# Mutations in an antibody Fv directed at a Salmonella enterica regulatory protein

The surface covered by the antibody combined the N-terminal end of a Salmonella enterica regulatory protein with helical segments, their connecting loops and a short strand. It was partly hydrophobic and partly polar, with both acidic and basic side chains. All structures and binding outcomes reported here came from computation, and none was measured.

Target sequence: MNLLQMDMNLLKVLYVLLETGSTGKTAQKLALSPSAVSHALMRLRDALHDPLFRREGNRQIPTPYAQALRDKLTPVFVSLNGGAVWR

Starting Fv: VH: QVQLRESGPGLVKPSQTLSLTCTVSGDSDSIDDYAWNWIRQRPGRGLEWIGYIFGTGSTNYNPSLRSRIAISLETAKNQLSLRLSSVSAADTAIYYCARRTSGLDGFNVLAFFEFWGQGTLVTVSS VL: DIQMTQSPSSLSASVGDRVTITCRASHNINSGLNWYQQKPGKAPKLLIYAASTLQSGVPSRFSGSGSRTDFTLTISSLQPEDFAAYYCQQYLNSSWTFGQGTRLEIK

The two are predicted to dock like this:
Amino acid sequence: MNLLQMDMNLLKVLYVLLETGSTGKTAQKLALSPSAVSHALMRLRDALHDPLFRREGNRQIPTPYAQALRDKLTPVFVSLNGGAVWR
Amino acid sequence: QVQLRESGPGLVKPSQTLSLTCTVSGDSDSIDDYAWNWIRQRPGRGLEWIGYIFGTGSTNYNPSLRSRIAISLETAKNQLSLRLSSVSAADTAIYYCARRTSGLDGFNVLAFFEFWGQGTLVTVSS
Amino acid sequence: DIQMTQSPSSLSASVGDRVTITCRASHNINSGLNWYQQKPGKAPKLLIYAASTLQSGVPSRFSGSGSRTDFTLTISSLQPEDFAAYYCQQYLNSSWTFGQGTRLEIK
């Protein structure tokens, strides 16, 4: 499966979660419910064949694979934002 | 480099529960960073994927076996477990544990079984 | 559920022969296919991933081709150490499945 063929809303959840390390903060930034973020993460894990994050207390720590995905996704989301870092 | 080793009873009686453990060693990475799989090979047959568990506790099982499988992860012990209930002679097999490797080639998603245990034979017999 | 069918189930070939093993998926799996080699008494070993990419340390006589539903593993010049079972495996979704295997005998 190609990342560019994936639902961009799922990739957006992944990208923001990589930035925040928190499902709660991710939900706030994207105007989603916490359950919508959790559901998106479950679909991402299935599609990408990786846990993507492990829980450490209240934090979501990216797996080595998810860290590598950040590098692929950053130029995509910077370009969509007109060259600005996503906040 | 990660190493996996299966252990458990070599003989199980019909109708009982088969229980296996896979011990993970030789890697500084957290066991929670990966998907952990069970695969079996019945005599004279091919490889059959049983299921996986993520470090999060989320599981996915082979539909043909789903009603009889439980896979669990004991992260403090670096151990993966398989329980297969109501066994019969058809469950006689070599059982392997394996770690999934995830990757990218450009934007193409990659996944495969790179690291395997040596396997353990389980015989179901009276 | 995606079914993987390998052909042939077994074959015999001589050292130096070109050997071809095929794998057909019941659904389009794009290039989401791996090939494994399993020698007697050993765990399977990854040969090829993403249909055509050779794993590090695998001899260049091994190659993979195909996409969508039809895939081929080729050994260009068979060696004695290639006596093994070969399995294709799809990873399009989270329910991974193997082909039934092809047993290659050297004769």
């Amino acid at each position: 499966m190609n990342l560019l063929q994936m639902d961009m809303n799922l990739l957006k959840v992944l990208y923001v979660l990589l930035e925040t390390g928190s499902t709660g903060k991710t939900a706030q930034k994207l105007a989603l419910s916490p359950s919508a973020v959790s559901h998106a993460l479950m679909r991402l894990r299935d599609a990408l064949h990786d846990p993507l994050f492990r829980r450490e207390g209240n934090r979501q720590i990216p797996t080595p694979y998810a860290q590598a995905l950040r590098d692929k996704l950053t130029p995509v989301f910077v370009s969509l934002n007109g060259g600005a870092v996503w906040r | 480099q990660v190493q996996l080793r299966e252990s458990g009873p070599g003989l199980v009686k019909p109708s009982q529960t088969l229980s296996l453990t896979c011990t993970v060693s030789g890697d500084s990475d957290s066991i929670d960073d990966y998907a952990w799989n069970w695969i079996r090979q019945r005599p004279g047959r091919g490889l059959e994927w049983i299921g996986y568990i993520f470090g999060t506790g989320s599981t996915n099982y082979n539909p043909s076996l789903r009603s009889r499988i439980a896979i669990s992860l004991e992260t403090a012990k670096n151990q993966l477990s398989l329980r297969l209930s109501s066994v019969s002679a058809a469950d006689t097999a070599i059982y392997y544990c394996a770690r999934r490797t995830s990757g990218l080639d450009g934007f193409n998603v990659l996944a495969f079984f790179e690291f395997w245990g040596q396997g353990t034979l389980v015989t179901v017999s009276s | 559920d995606i079914q993987m069918t390998q052909s042939p189930s077994s074959l015999s070939a001589s050292v130096g022969d070109r050997v071809t093993i095929t794998c057909r998926a019941s659904h389009n799996i794009n290039s989401g296919l791996n090939w494994y080699q399993q020698k007697p008494g050993k765990a399977p070993k990854l040969l090829i991933y993403a249909a055509s990419t050779l794993q590090s340390g695998v001899p260049s006589r091994f190659s993979g081709s195909g996409s969508r539903t039809d895939f081929t593993l080729t050994i260009s010049s068979l060696q004695p150490e290639d006596f093994a079972a070969y399995y294709c495996q799809q990873y399009l979704n989270s329910s991974w499945t193997f082909g039934q295997g092809t047993r290659l005998e050297i004769k």

HC and LC denote the antibody's heavy and light chains, each numbered sequentially and not by an antibody scheme. In the starting model, CDR-H3 ran across target M1 to L4, L48 to D50, and the helix bearing Y65 and K72. CDR-H1 met target R54, T63 and P64, CDR-H2 lay against target R45, D50 and P51, and CDR-L3 reached target D46 and H49. Each variant was built from and compared with the incumbent, the leading design at that point.

## HC F107W

HC F107W was predicted to strengthen binding. This CDR-H3 phenylalanine had rested against target L3, L4 and V76, with a hydrogen bond between its main chain and that of L3. Tryptophan kept all of this and also reached target K72, while the backbone of neighbouring HC G106 gained a hydrogen bond to the same lysine. The larger ring probably covered the hydrophobic patch more fully, including the aliphatic part of the lysine. The variant became the incumbent.

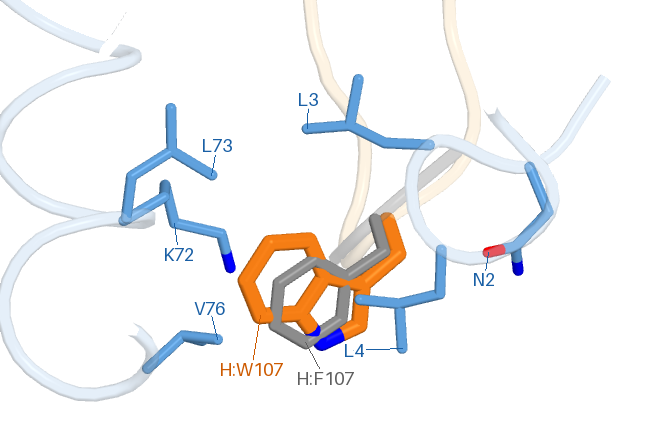
HC F107W is shown near target L3, L4, K72 and V76, with the old side chain in gray, the new one in orange and target residues in blue. These views use one predicted model apiece and draw its polar contacts as dashes; the description keeps to bonds found in a majority of the models.

## HC Y34V

With HC Y34V, the modelled interaction got weaker. The CDR-H1 tyrosine had only grazed target P51 and P64, and valine retained just the marginal contact with P51. Elsewhere, HC D32 lost touch with target R54 and HC S102 with target D50, although LC W96 gained a hydrogen bond to target H49. These indirect changes suggested that the aromatic ring helped position the surrounding loops. Tyrosine was retained.

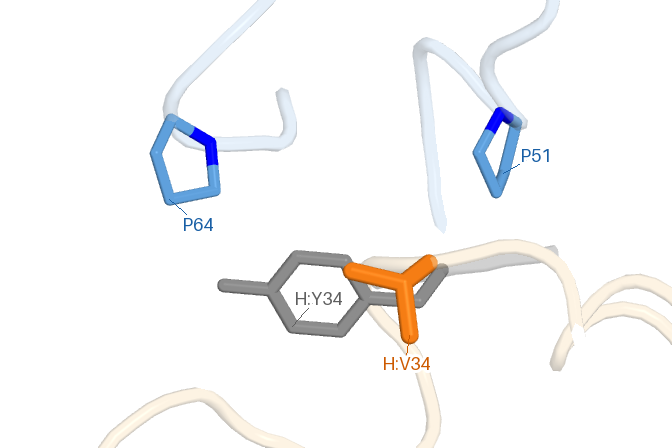
HC Y34V is shown with target P51 and P64.

## HC G106S

HC G106S was strongly disfavored by the calculation. The glycine, within CDR-H3, had formed a backbone hydrogen bond to target K72. The serine variant could not be placed reliably on the target, so its contacts were unknown. Glycine can adopt backbone angles that are costly for other residues and fits where a side chain would clash, and either property may have mattered here. The mutation was discarded.

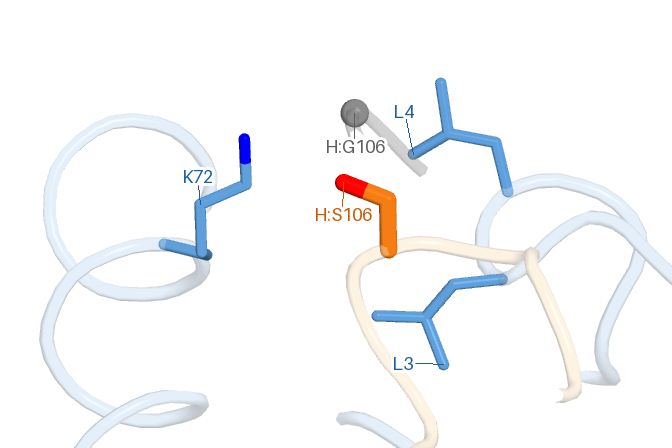
HC G106S, overlaid on the earlier design's pose, is shown with target L3, L4 and K72.

## HC S102L

HC S102L was predicted to destabilize the complex substantially. Serine at this CDR-H3 position had hydrogen-bonded to target D50 and to the backbone of target H49, while lying against D50 and Y65. Leucine still touched D50 and Y65 but made neither hydrogen bond. HC V109 also shifted from target L48 to L3, and HC F54 came into contact with target H49. The lost bonds may have contributed, as may crowding of the loop by a bulky side chain, but this variant could not separate the two. The incumbent stood.

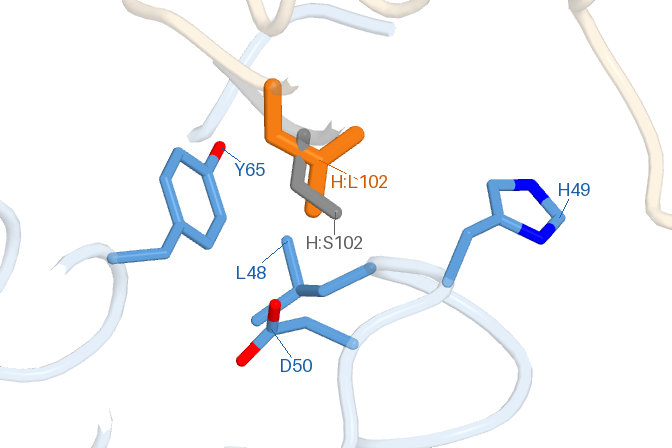
HC S102L is shown with target L48, H49, D50 and Y65.

## HC N108Q

HC N108Q left predicted binding essentially unchanged. The CDR-H3 asparagine had formed a hydrogen bond to target N2, whereas the longer glutamine only brushed target M1 and N2. That bond therefore appeared to contribute little, as is common when water can take the place of a polar partner. Asparagine was kept.

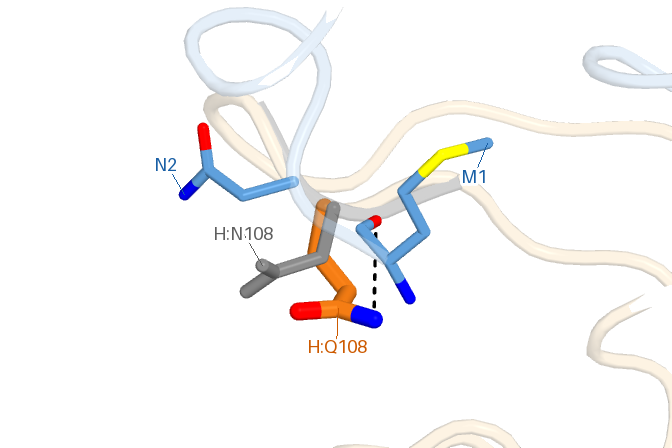
HC N108Q is shown with target M1 and N2.

## HC S102P

HC S102P was favored by the calculation. Like leucine, proline remained against target D50 and Y65 and gave up the serine's hydrogen bonds to target H49 and D50. The bond from HC N108 to target N2 also disappeared. The contacts thus did not explain the gain, but the result argued against lost hydrogen bonds as the sole cause of the leucine penalty. A compact ring plausibly fitted where leucine was too large, and may have held CDR-H3 in a suitable conformation. This variant became the incumbent, carrying HC F107W with it.

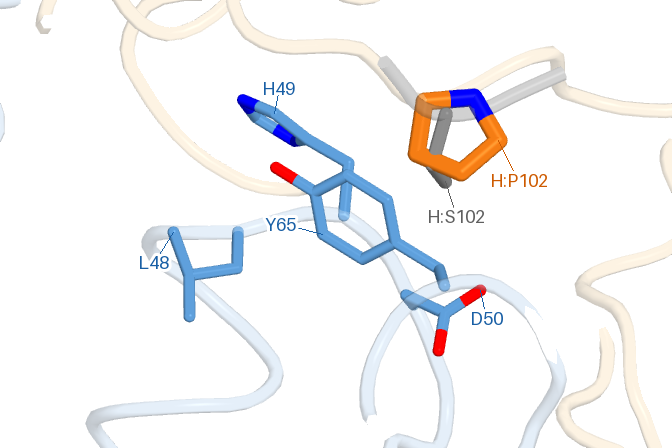
HC S102P is shown with target L48, H49, D50 and Y65.

## HC G106F

The modelled interaction got much weaker with HC G106F. In place of the glycine and its backbone hydrogen bond to target K72, the variant carried a large aromatic group, and no dependable binding mode emerged. Although target L3 and L4 offered hydrophobic surface nearby, phenylalanine evidently could not exploit it from this position. Together with the serine result, this pointed to a constraint of space or backbone geometry. Glycine stayed.

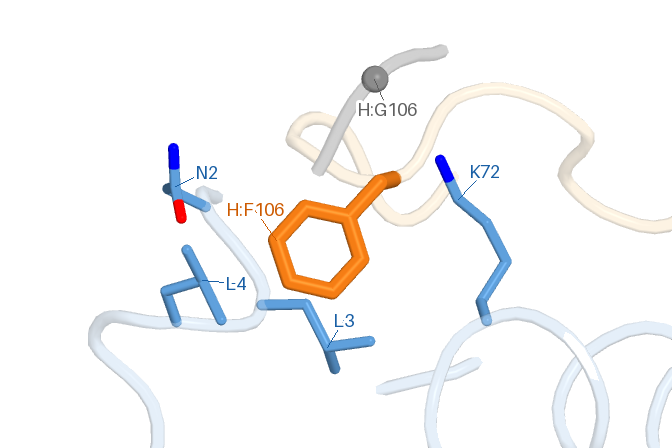
HC G106F, superimposed on the earlier design's pose, is shown with target N2, L3, L4 and K72.

## LC Y91S

LC Y91S was predicted to weaken binding. The CDR-L3 tyrosine had hydrogen-bonded to target H49 through its backbone, whereas serine made no persistent contact with the target. HC Y52 and F54 now engaged H49, but HC D33 lost target T63, HC P102 lost target D50, and HC G103 lost its backbone bond to target Y65. Because serine has the same backbone groups as tyrosine, the ring probably acted indirectly, by supporting the arrangement of the loops. The mutation was not adopted.

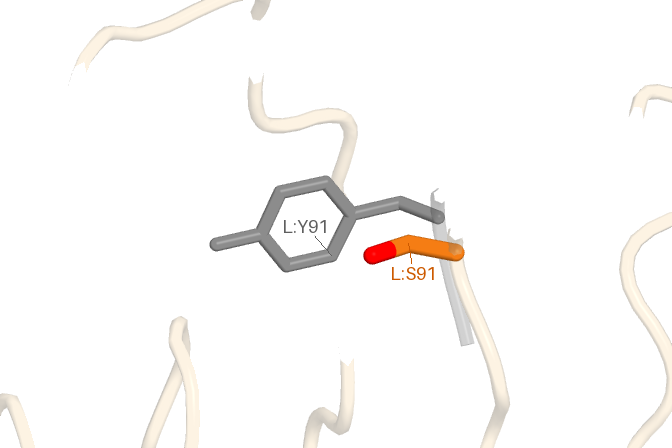
LC Y91S is shown with the old binder overlaid on the new pose, where no target residue is near enough to be drawn.

## HC G106T

The calculation heavily disfavored HC G106T. The variant's position on the target was too uncertain to tell whether the glycine's backbone bond to target K72 had any counterpart. Threonine branches close to the main chain and restricts its conformation. Small polar, aromatic and branched replacements had now behaved alike, suggesting that this part of the loop needed a residue without a side chain. The incumbent was unchanged.

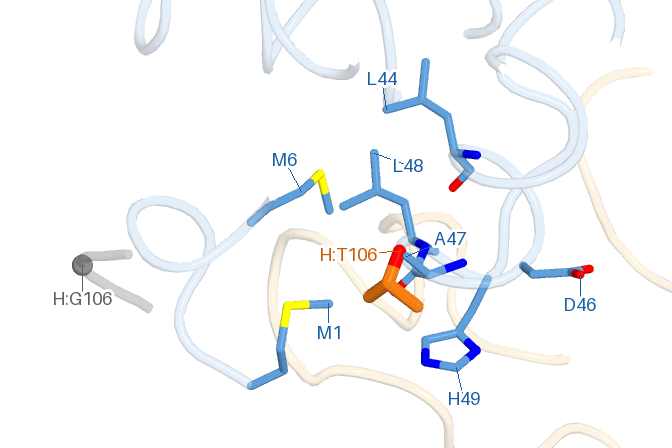
HC G106T, placed on the earlier design's pose, is shown with target residues including M1, D46, L48 and H49.

## HC V109F

HC V109F was predicted to destabilize the complex. The CDR-H3 valine had contacted target M1 and L48 and shared a main-chain hydrogen bond with M1. Phenylalanine preserved these interactions and extended to target N2, L3 and M6. However, the wider interface shifted as it had with LC Y91S: HC Y52 and F54 engaged target H49, while the contacts of HC D33 with target T63, HC P102 with target D50 and HC G103 with target Y65 were lost. The larger ring seemed to gain local contact at the expense of the overall fit, and valine was retained.

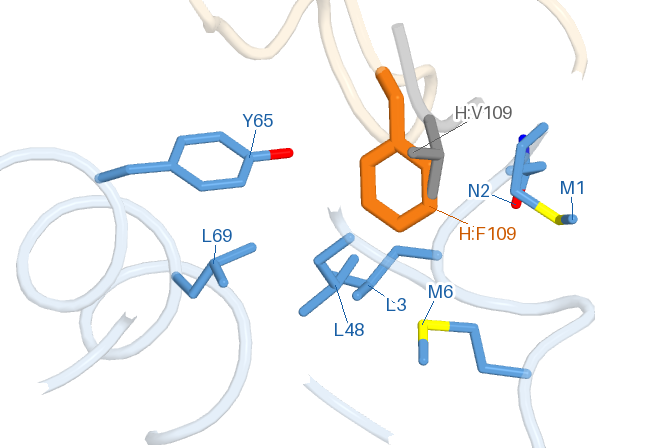
HC V109F is shown with target residues including M1, N2, L3, M6 and L48.

## HC Y52W

HC Y52W was neither favored nor disfavored by the calculation. The CDR-H2 tyrosine had made only glancing contact with target D46, and tryptophan had no consistent partner on the target. At this apparently peripheral position, extra aromatic surface had little to cover. The incumbent kept its tyrosine.

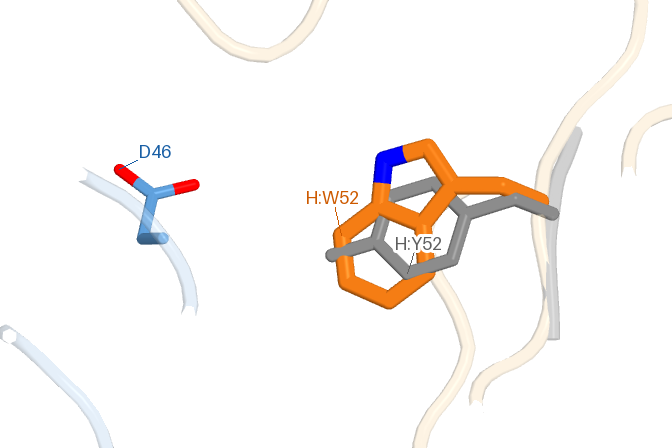
HC Y52W is shown with target D46.

## HC N108D

HC N108D was predicted to weaken binding severely. By this stage the asparagine only skimmed target M1 and N2, yet the aspartate variant yielded no trustworthy model of the complex. Such slight contacts did not account for so large an effect. Since neutral glutamine had been tolerated in an earlier incumbent, and aspartate is close to asparagine in size, the negative charge was the likely cause. The mutation was rejected.

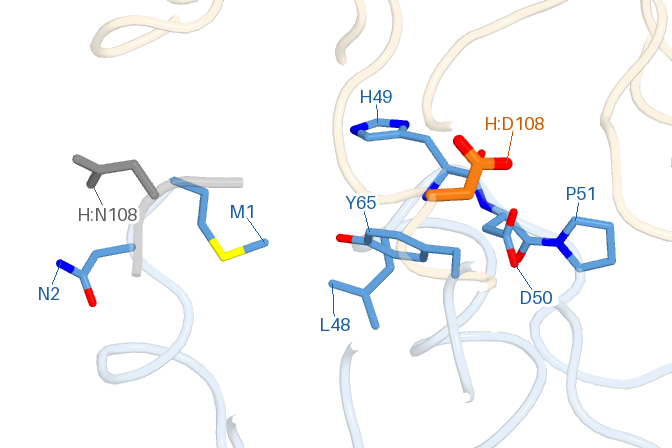
HC N108D, overlaid on the earlier design's pose, is shown with target residues including M1, N2, H49 and D50.

## HC S30N and LC S94R

With HC S30N and LC S94R introduced together, the modelled interaction got stronger. In CDR-H1, the serine had by then been only marginally in touch with target R54, and asparagine lay more firmly against it. In CDR-L3, arginine replaced the serine's hydrogen bond to target D46 with a salt bridge and close side-chain contact. Both changes were chemically reasonable, one extending a polar side chain toward an arginine and the other pairing opposite charges. Neither was tested alone, so the gain belonged to the pair. Both were carried into the new incumbent.

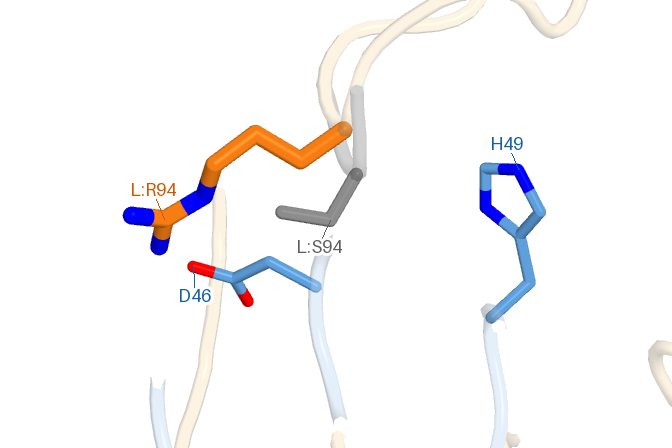
LC S94R is shown with target D46 and H49.

## HC Y52N

Predicted binding was about the same with HC Y52N. Asparagine lost the tyrosine's faint contact with target D46 and formed no lasting one of its own. Nearby, HC T56 came against target R45 and HC N60 gained a hydrogen bond to target D46, without net benefit. Tolerance of both a larger and a smaller residue suggested that this side chain mattered little. The mutation was not carried forward.

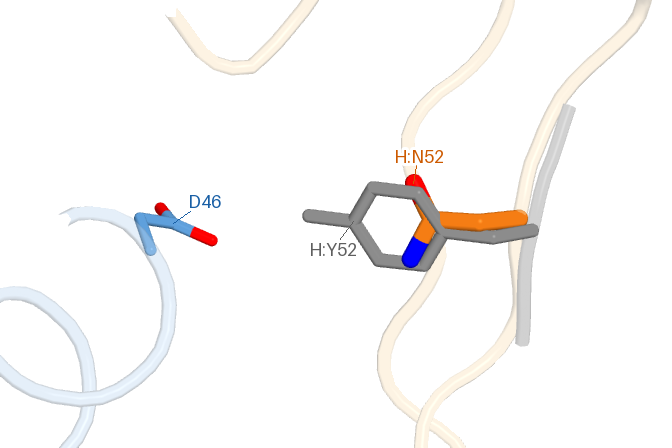
HC Y52N is shown with target D46.

## LC Y91D

LC Y91D was predicted to destabilize the complex markedly. Like serine, aspartate lost the backbone hydrogen bond to target H49 and had no stable contact with the target. HC G103 again lost its bond to target Y65, and HC A111 parted from H49. New contacts from HC F54 and R100 to H49, and from HC L104 to target L69, did not compensate. Removing the ring probably disturbed the loops once more, and an added negative charge may have increased the cost. Tyrosine remained.

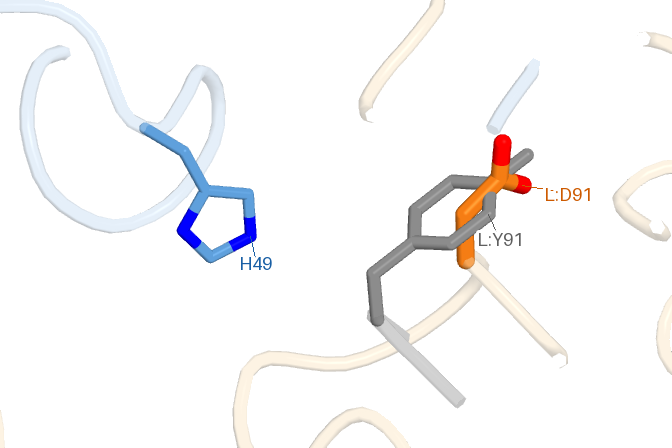
LC Y91D is shown with target H49.

## HC D33I

HC D33I was disfavored by the calculation. The CDR-H1 aspartate had formed a salt bridge with target R54 and rested against target T63 and P64. Isoleucine touched the same residues but could not pair with the arginine's charge. With no other contact changes, the lost salt bridge was the most direct explanation. Aspartate was retained.

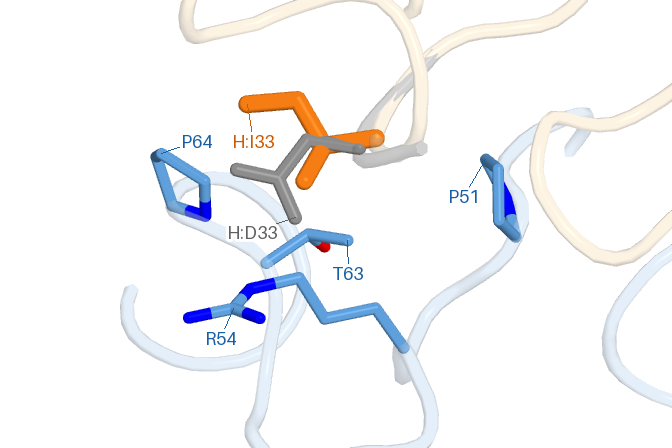
HC D33I is shown with target P51, R54, T63 and P64.

## The resulting design and what the target favored

The best design overall carried HC S30N, HC S102P, HC F107W and LC S94R. It was predicted to bind much more strongly than the starting Fv, and its interface was modelled with confidence.

Final Fv: VH: QVQLRESGPGLVKPSQTLSLTCTVSGDSDNIDDYAWNWIRQRPGRGLEWIGYIFGTGSTNYNPSLRSRIAISLETAKNQLSLRLSSVSAADTAIYYCARRTPGLDGWNVLAFFEFWGQGTLVTVSS VL: DIQMTQSPSSLSASVGDRVTITCRASHNINSGLNWYQQKPGKAPKLLIYAASTLQSGVPSRFSGSGSRTDFTLTISSLQPEDFAAYYCQQYLNRSWTFGQGTRLEIK

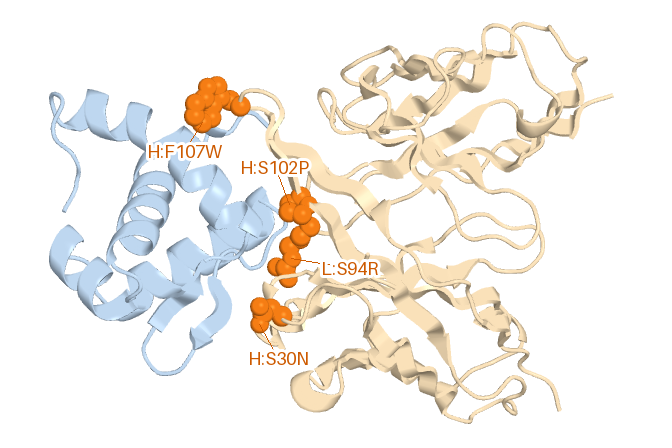
The whole final complex is shown with the target in pale blue, the binder in pale orange and side chains that differ from the start as orange spheres.

The predictions favored a CDR-H3 closely fitted to the target's N-terminal and helical surface. They preferred tryptophan at HC 107 over target L3, L4, K72 and V76, a compact valine at HC 109 against target M1, L3 and L48, and proline at HC 102 beside target D50 and Y65. Backbone hydrogen bonds from HC G103, W107 and V109 to target Y65, L3 and M1, respectively, accompanied this fit.

Around that core, the calculations favored aspartate at HC 33 opposite target R54 and, as a pair, asparagine at HC 30 near R54 with arginine at LC 94 opposite target D46. Tyrosines at HC 34 and LC 91 were preferred, probably as supports for the loops. HC 52 accepted both larger and smaller residues, and HC 108 accepted either neutral amide.

The predictions argued against replacing HC G106, placing leucine at HC 102 or phenylalanine at HC 109, introducing aspartate at HC 108 or LC 91, and removing the charge at HC 33. Added bulk was favored only where the surrounding interface appeared able to accommodate it.